Engineer: How does a binder grip a surface with so little to hold? This site on a bacterial DUF433 domain-containing protein is mostly helical and rich in alanine, with some larger hydrophobic residues and charges at R28 and D70.

The target sequence: MTYQDFIVRDPKICGGQPVLRGTRVTLRTILASLAAGDTVEAIMKAFPTLTREHLNEVVAFAAAAALHADSQPRDTDTL

The starting minibinder, with 67 residues: SRAREIFLQILLDVAMPTGSVAAVRRLGRIIIEHLKKQGASKAEVERARSNIVDEIDYLRDQGKISN

Folding the sequences together gives this model.
């Protein structure tokens, strides 16, 4: 399925940060854990509400952002 | 671009706990491996890799991460 089905924003949850559907776990938390070298298994143990599909969709989200990032023309477009 | 803003925020969020380039580079490797596993073309993989390198360099120039 798409990562949009698994990622929700609710102003009442973590200040509106993107969280995984059915949890209070932010994408930020998961991405930081993966970047720190934690395995998927360790993350799922620490956050029992997470599924392998959740973790795969978080990576897919980050990958889509990276693939479509444009750091070249119109350097001021993002300001 | 919106995608760049999202990606830059992802890198900043990953870097904030340590300030270390190592975590950001590890996330970059995870992304590239994911794209390859999903069957992304060589051109798509290289585009993502170039974008990752560019944003890491940007964050280093901003003083947000260090070796």
């Amino acid at each position: 399925m798409t990562y949009q089905d698994f990622i929700v924003r609710d102003p009442k949850i973590c200040g509106g940060q993107p969280v995984l559907r059915g949890t209070r776990v932010t994408l930020r938390t998961i991405l930081a854990s993966l970047a720190a070298g934690d395995t998927v298994e360790a993350i799922m143990k620490a956050f029992p509400t997470l599924t392998r599909e959740h973790l795969n969709e978080v990576v897919a989200f980050a990958a889509a952002a990276a693939l479509h990032a444009d750091s070249q023309p119109r350097d001021t477009d993002t300001l | 671009s919106r995608a760049r803003e999202i990606f830059l925020q992802i890198l900043l969020d990953v870097a904030m706990p340590t300030g270390s380039v190592a975590a950001v580079r590890r996330l970059g490797r995870i992304i590239i491996e994911h794209l390859k596993k999903q069957g992304a073309s060589k051109a798509e993989v290289e585009r993502a890799r170039s974008n990752i390198v560019d944003e890491i360099d940007y964050l280093r120039d901003q003083g947000k991460i260090s070796n």

Analyst: Its three helices all touch that surface. Every structure and outcome here is predicted, and none is measured.

Engineer: Which direction does predicted binding move with V14K and R26L in the binder?

Analyst: Downward. V14 in helix 1 rests on target L31 and A35, whereas lysine only grazes target R28. R26 in helix 2 hydrogen-bonds to the target's A35 backbone, which leucine's side chain cannot do. Either loss could be responsible.

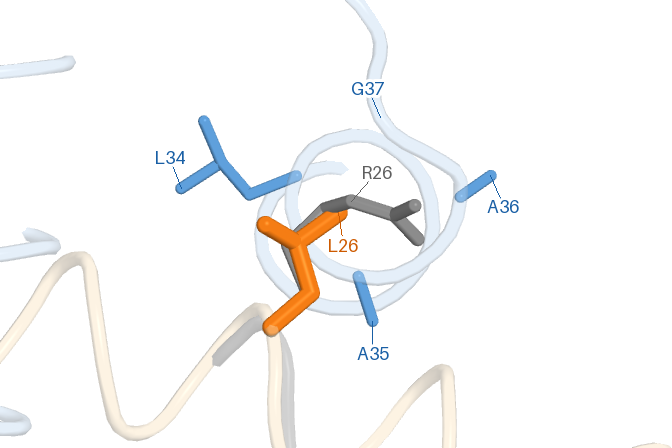
R26L beside target L34 through G37, with the old side chain gray, the new one orange and target residues blue. Dashes in these pictures mark polar contacts in a single prediction; the text goes by what most predictions agree on, which may be fewer bonds.

Engineer: Do I30F, I31T and N51F raise, lower or preserve predicted binding?

Analyst: They lower it sharply, leaving no reliable pose. In the baseline, I30 covers target L34 and V59, I31 covers target A62, A63 and A66, and N51 in helix 3 hydrogen-bonds to the target backbone. Phenylalanine cannot supply those bonds, but the substitutions aren't separable.

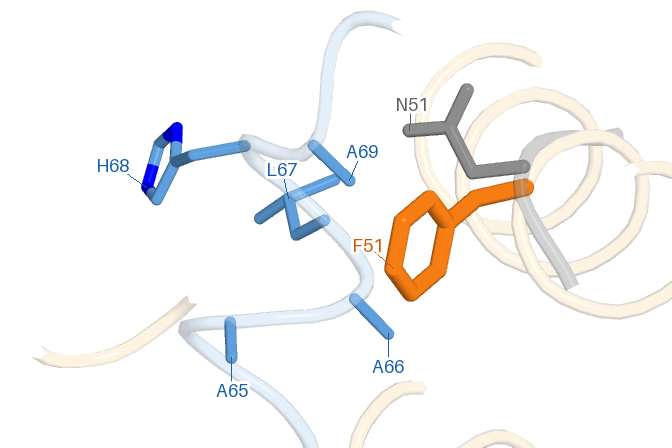
N51F laid onto the baseline pose, near target A65 through A69.

Engineer: In the model, do R4E and E5L tighten or loosen the complex?

Analyst: Neither. Position 4 touches target A69 with either charge, and position 5 has no lasting contact either way. The baseline stays.

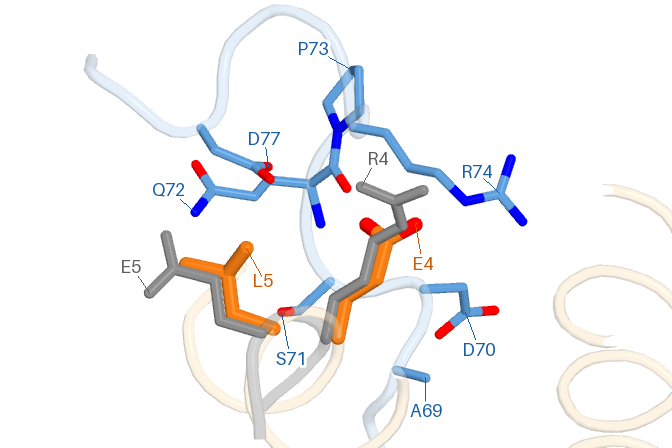
R4E and E5L near target A69 through R74.

Engineer: Would F7I, D13Y and V14I change predicted binding from the baseline?

Analyst: Essentially no, so they aren't kept. I7 holds target A65 and A66 but loses A69. Y13 trades a salt bridge to target R28 for a backbone hydrogen bond. I14 preserves valine's hydrophobic contacts.

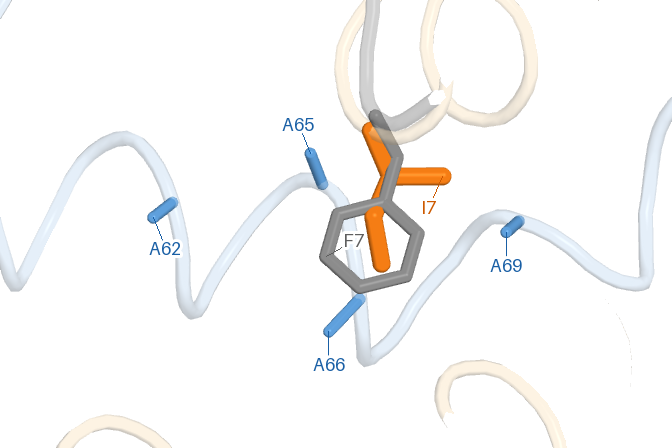
F7I with target A62, A65, A66 and A69.

Engineer: Are E5R, I10R and L27R expected to make the binder stick better?

Analyst: No, far worse, and the pose is uncertain. Baseline I10 lies against target L31, F61 and A62, while L27 brushes target L31 and A35. Putting charges into that hydrophobic patch is a plausible cost.

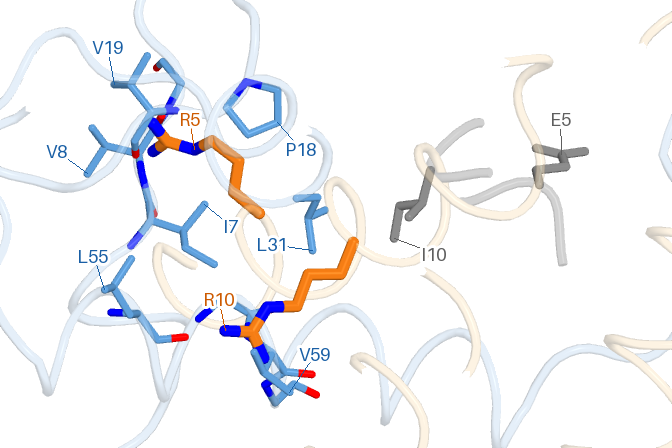
I10R and E5R laid onto the baseline pose, with target residues including L31, V58 and V59.

Engineer: Which way does modelled binding go with E5T, V14K and H34V?

Analyst: Steeply downward, with a shifted pose. K14 again abandons target L31 and A35. H34 spans target V59 and A60, but the shorter valine reaches only V59. T5 merely skims the target's tail.

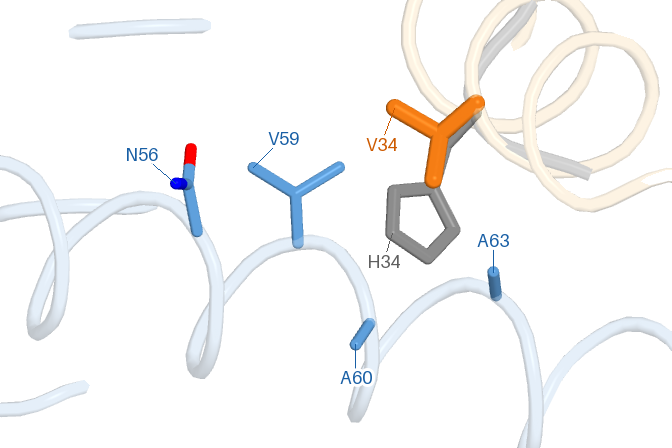
H34V with target N56, V59, A60 and A63.

Engineer: Do L27T, I30N and L35G raise, lower or preserve computed binding?

Analyst: They lower it greatly, and no dependable complex emerges. All strip hydrophobic surface from helix 2. Glycine also removes the side chain that meets target A63 and may destabilize the helix.

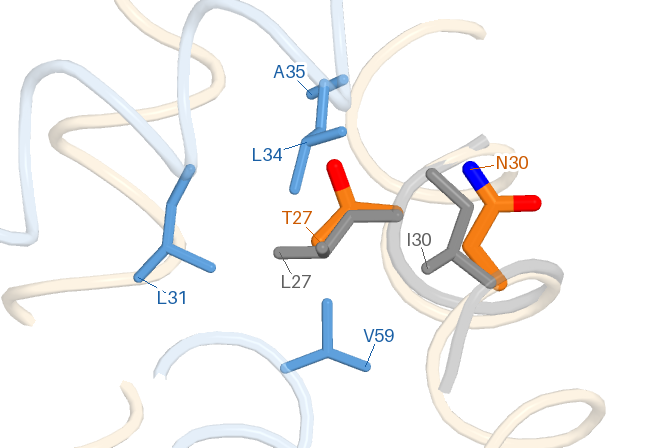
I30N and L27T laid onto the baseline pose, near target L31, L34, A35 and V59.

Engineer: Do L27M, I30Q and E44Y tighten or loosen the modelled complex?

Analyst: They loosen it severely, leaving its geometry unresolved. Another amide replaces the isoleucine facing target L34 and V59, which may suit them poorly. Changing L27, or E44 beside target L67, could also contribute.

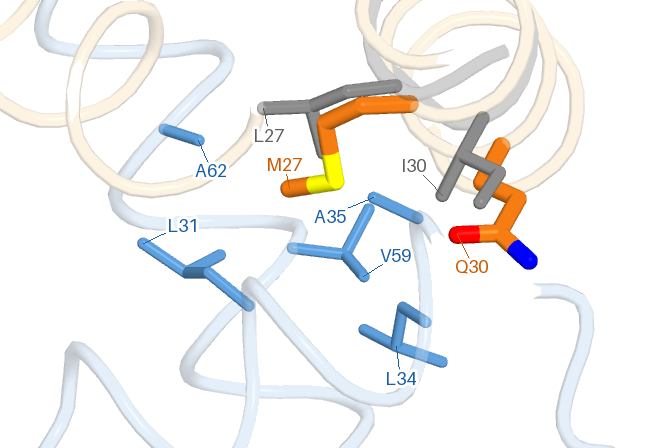
I30Q and L27M with target L31, L34, A35, V59 and A62.

Engineer: Would I30Y and D54E leave predicted binding any different?

Analyst: Hardly, and the baseline stands. Y30 keeps target L34 but loses V59. E54 gives up a hydrogen bond to target S71 and approaches the like-charged D70. A ring can fit at 30, so I30F alone may not explain that earlier collapse.

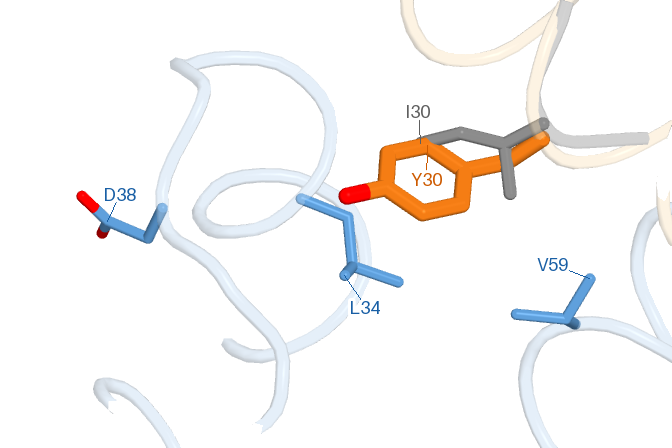
I30Y with target L34, D38 and V59.

Engineer: Should I10Q, M16E and V53T make the binder stick better in the model?

Analyst: Yes, binding improves, and this candidate becomes the baseline. M16 has no steady contact, but E16 forms a salt bridge with target R28, a likely though unisolated contributor. Q10 keeps target L31 and A62 while losing F61, so a neutral polar residue is tolerated here. Position 53 remains off the interface.

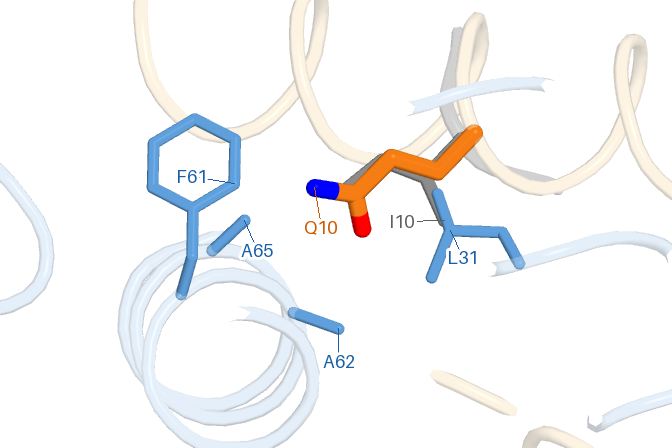
I10Q with target L31, F61, A62 and A65.

Engineer: Where does predicted binding move with A3W, L35F and R47D?

Analyst: Far downward, with no trustworthy pose. Large rings may crowd the places where A3 meets target H68 and L35 meets target A63. Baseline R47 bonds to the target's L67 backbone and pairs with its D70, which aspartate would repel.

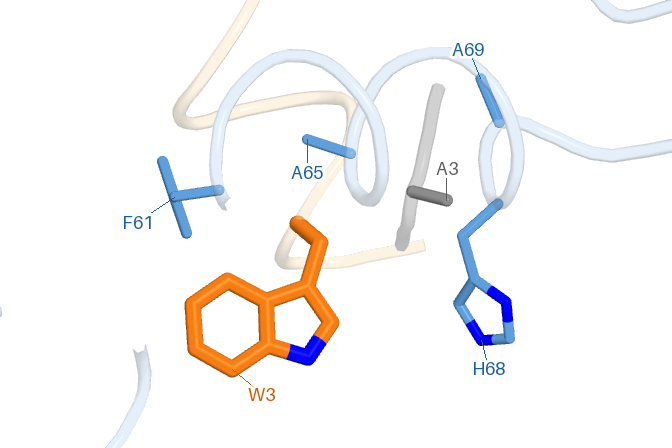
A3W with target F61, A65, H68 and A69.

Engineer: Do A3K and R26Y raise, lower or preserve modelled binding?

Analyst: They lower it. K3 still touches target H68, though binder I6 loses target A65. Y26 retains target A35 and G37 but loses A36 and the backbone hydrogen bond. As with leucine, that missing bond may matter.

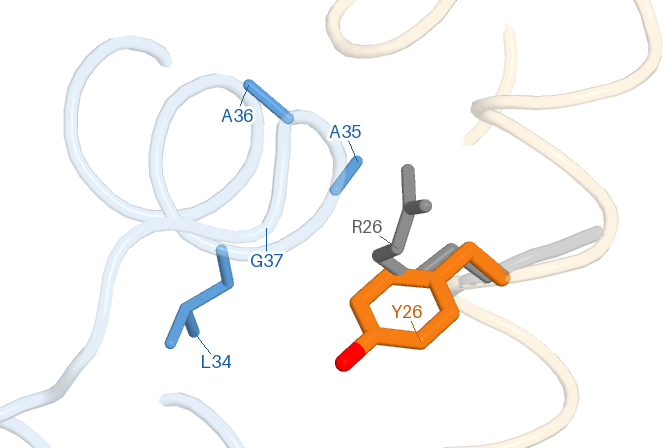
R26Y with target L34 through G37.

Engineer: Do D13E and A48V tighten or loosen the predicted complex?

Analyst: They loosen it considerably, despite local gains. E13 makes a salt bridge with target R28, and V48 adds target A66 to alanine's contact with L67. However, the pose shifts, and binder A3, I6 and Q10 lose contacts. Extra bulk may be levering the binder out of place.

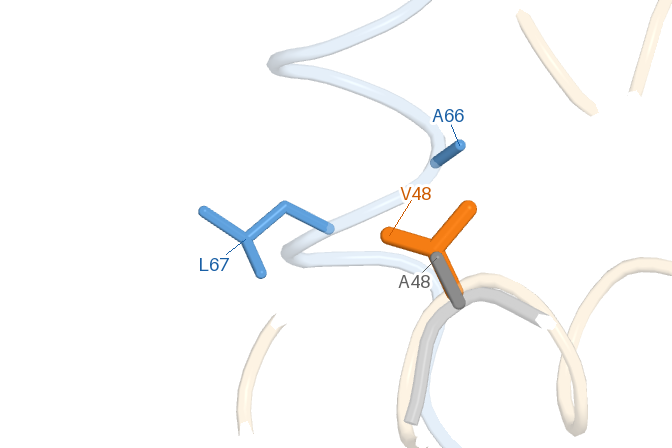
A48V with target A66 and L67.

Engineer: Would D13E, E16A and H34D alter the expected binding?

Analyst: Yes, it weakens, and the pose moves. Both 13 and 16 let go of target R28. D34 loses target A60 and puts a charge beside hydrophobic V59. Either effect could be costly.

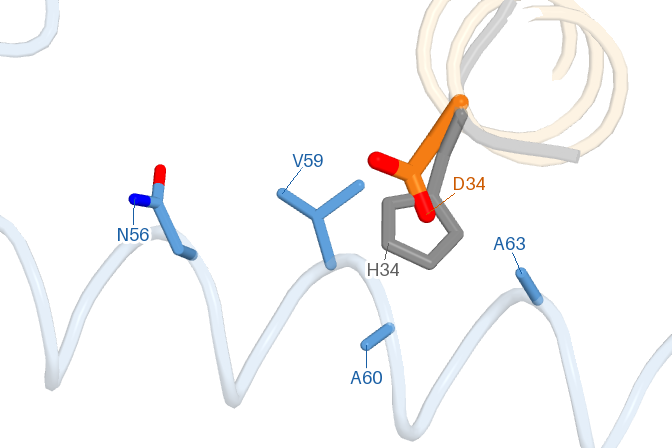
H34D with target N56, V59, A60 and A63.

Engineer: Are P17I and E55N predicted to help the binder stick?

Analyst: Yes, binding improves, and both enter the baseline. P17 has no stable contact, whereas I17 lies against target R28 and A32, and binder T18 now reaches A32 too. Removing proline may also regularize helix 1. N55 only brushes target A69, so I infer that position 17 contributes more.

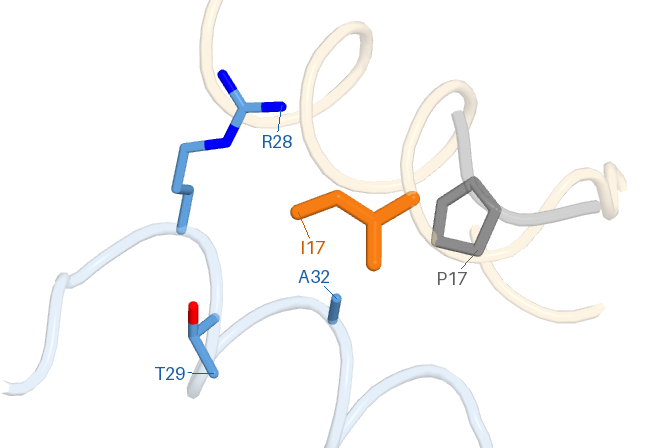
P17I with target R28, T29 and A32.

Engineer: Which direction does computed binding take with A23S and E44R?

Analyst: It stays flat, so the baseline holds. Serine is small enough to keep alanine's contact with target A35. Position 44 meets target L67 with either charge, probably through the side chain's carbon stem.

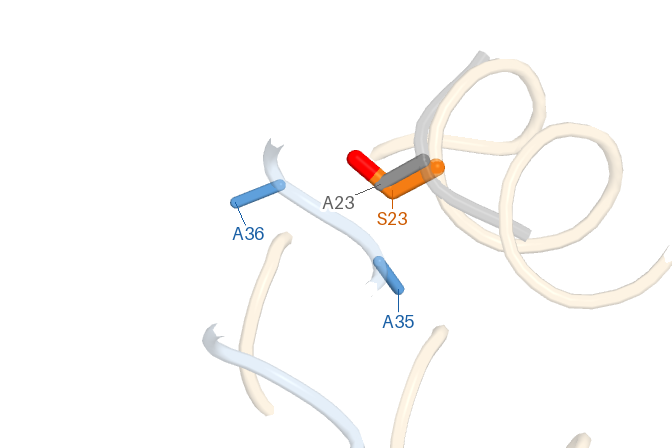
A23S with target A35 and A36.

Engineer: Do R26Y, I31H and N51R raise, lower or preserve predicted binding?

Analyst: They lower it drastically, with no credible pose. Both R26 and N51, which bond to the target backbone, are replaced, and a polar ring takes isoleucine's place over the target's alanines. No single cause can be picked out.

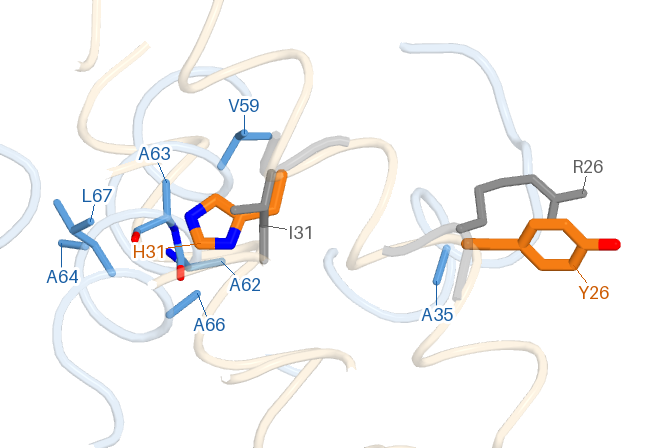
R26Y and I31H laid onto the baseline pose, with target residues including A35, A62, A63 and A66.

Engineer: In the model, do I31M, A48F and N55V tighten or loosen the complex?

Analyst: They loosen it greatly. M31 loses target A66, F48 trades target L67 for A66, and V55 makes no lasting contact. Binder N51 also loses its bonds to the target backbone, perhaps because the bulky ring nearby holds helix 3 away.

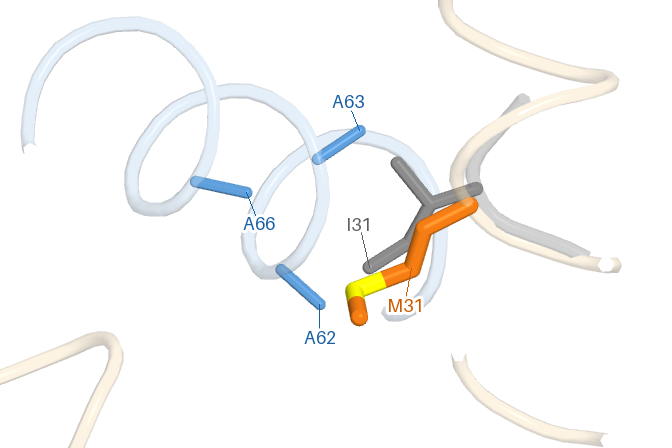
I31M with target A62, A63 and A66.

Engineer: Which design comes out best overall?

Analyst: The one carrying I10Q, M16E, P17I, V53T and E55N. It is predicted to bind far better than the start, with a confidently modelled interface.

Its sequence: SRAREIFLQQLLDVAEITGSVAAVRRLGRIIIEHLKKQGASKAEVERARSNITDNIDYLRDQGKISN

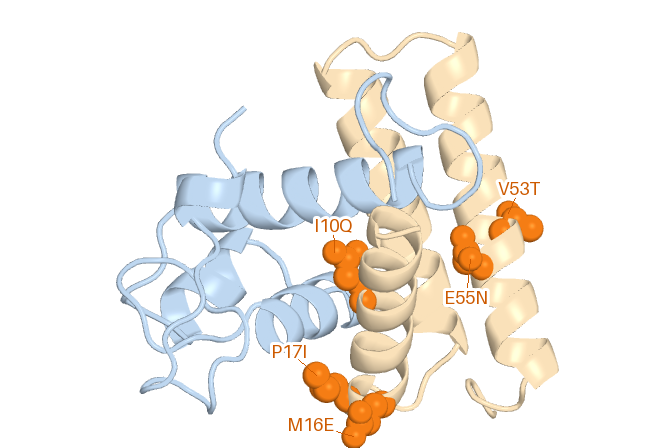
The final complex, with the target pale blue, the binder pale orange and substituted side chains as orange spheres.

Engineer: So what does this target want from a binder?

Analyst: The predictions favor close hydrophobic cover of its alanine-rich face: valine or isoleucine at binder position 14, with L27, I30, I31 and L35 retained. H34 spans target V59 and A60, and A3 and A48 seem best left small. R26 and N51 supply hydrogen bonds to the target backbone. Around target R28, the preferred arrangement is acidic D13 and E16 beside hydrophobic I17.

Since substitutions come in groups, these assignments are inferences. The predictions disfavor positive charge at 10 or 14, amides at 30, extra bulk at 48, and replacing R26 or N51.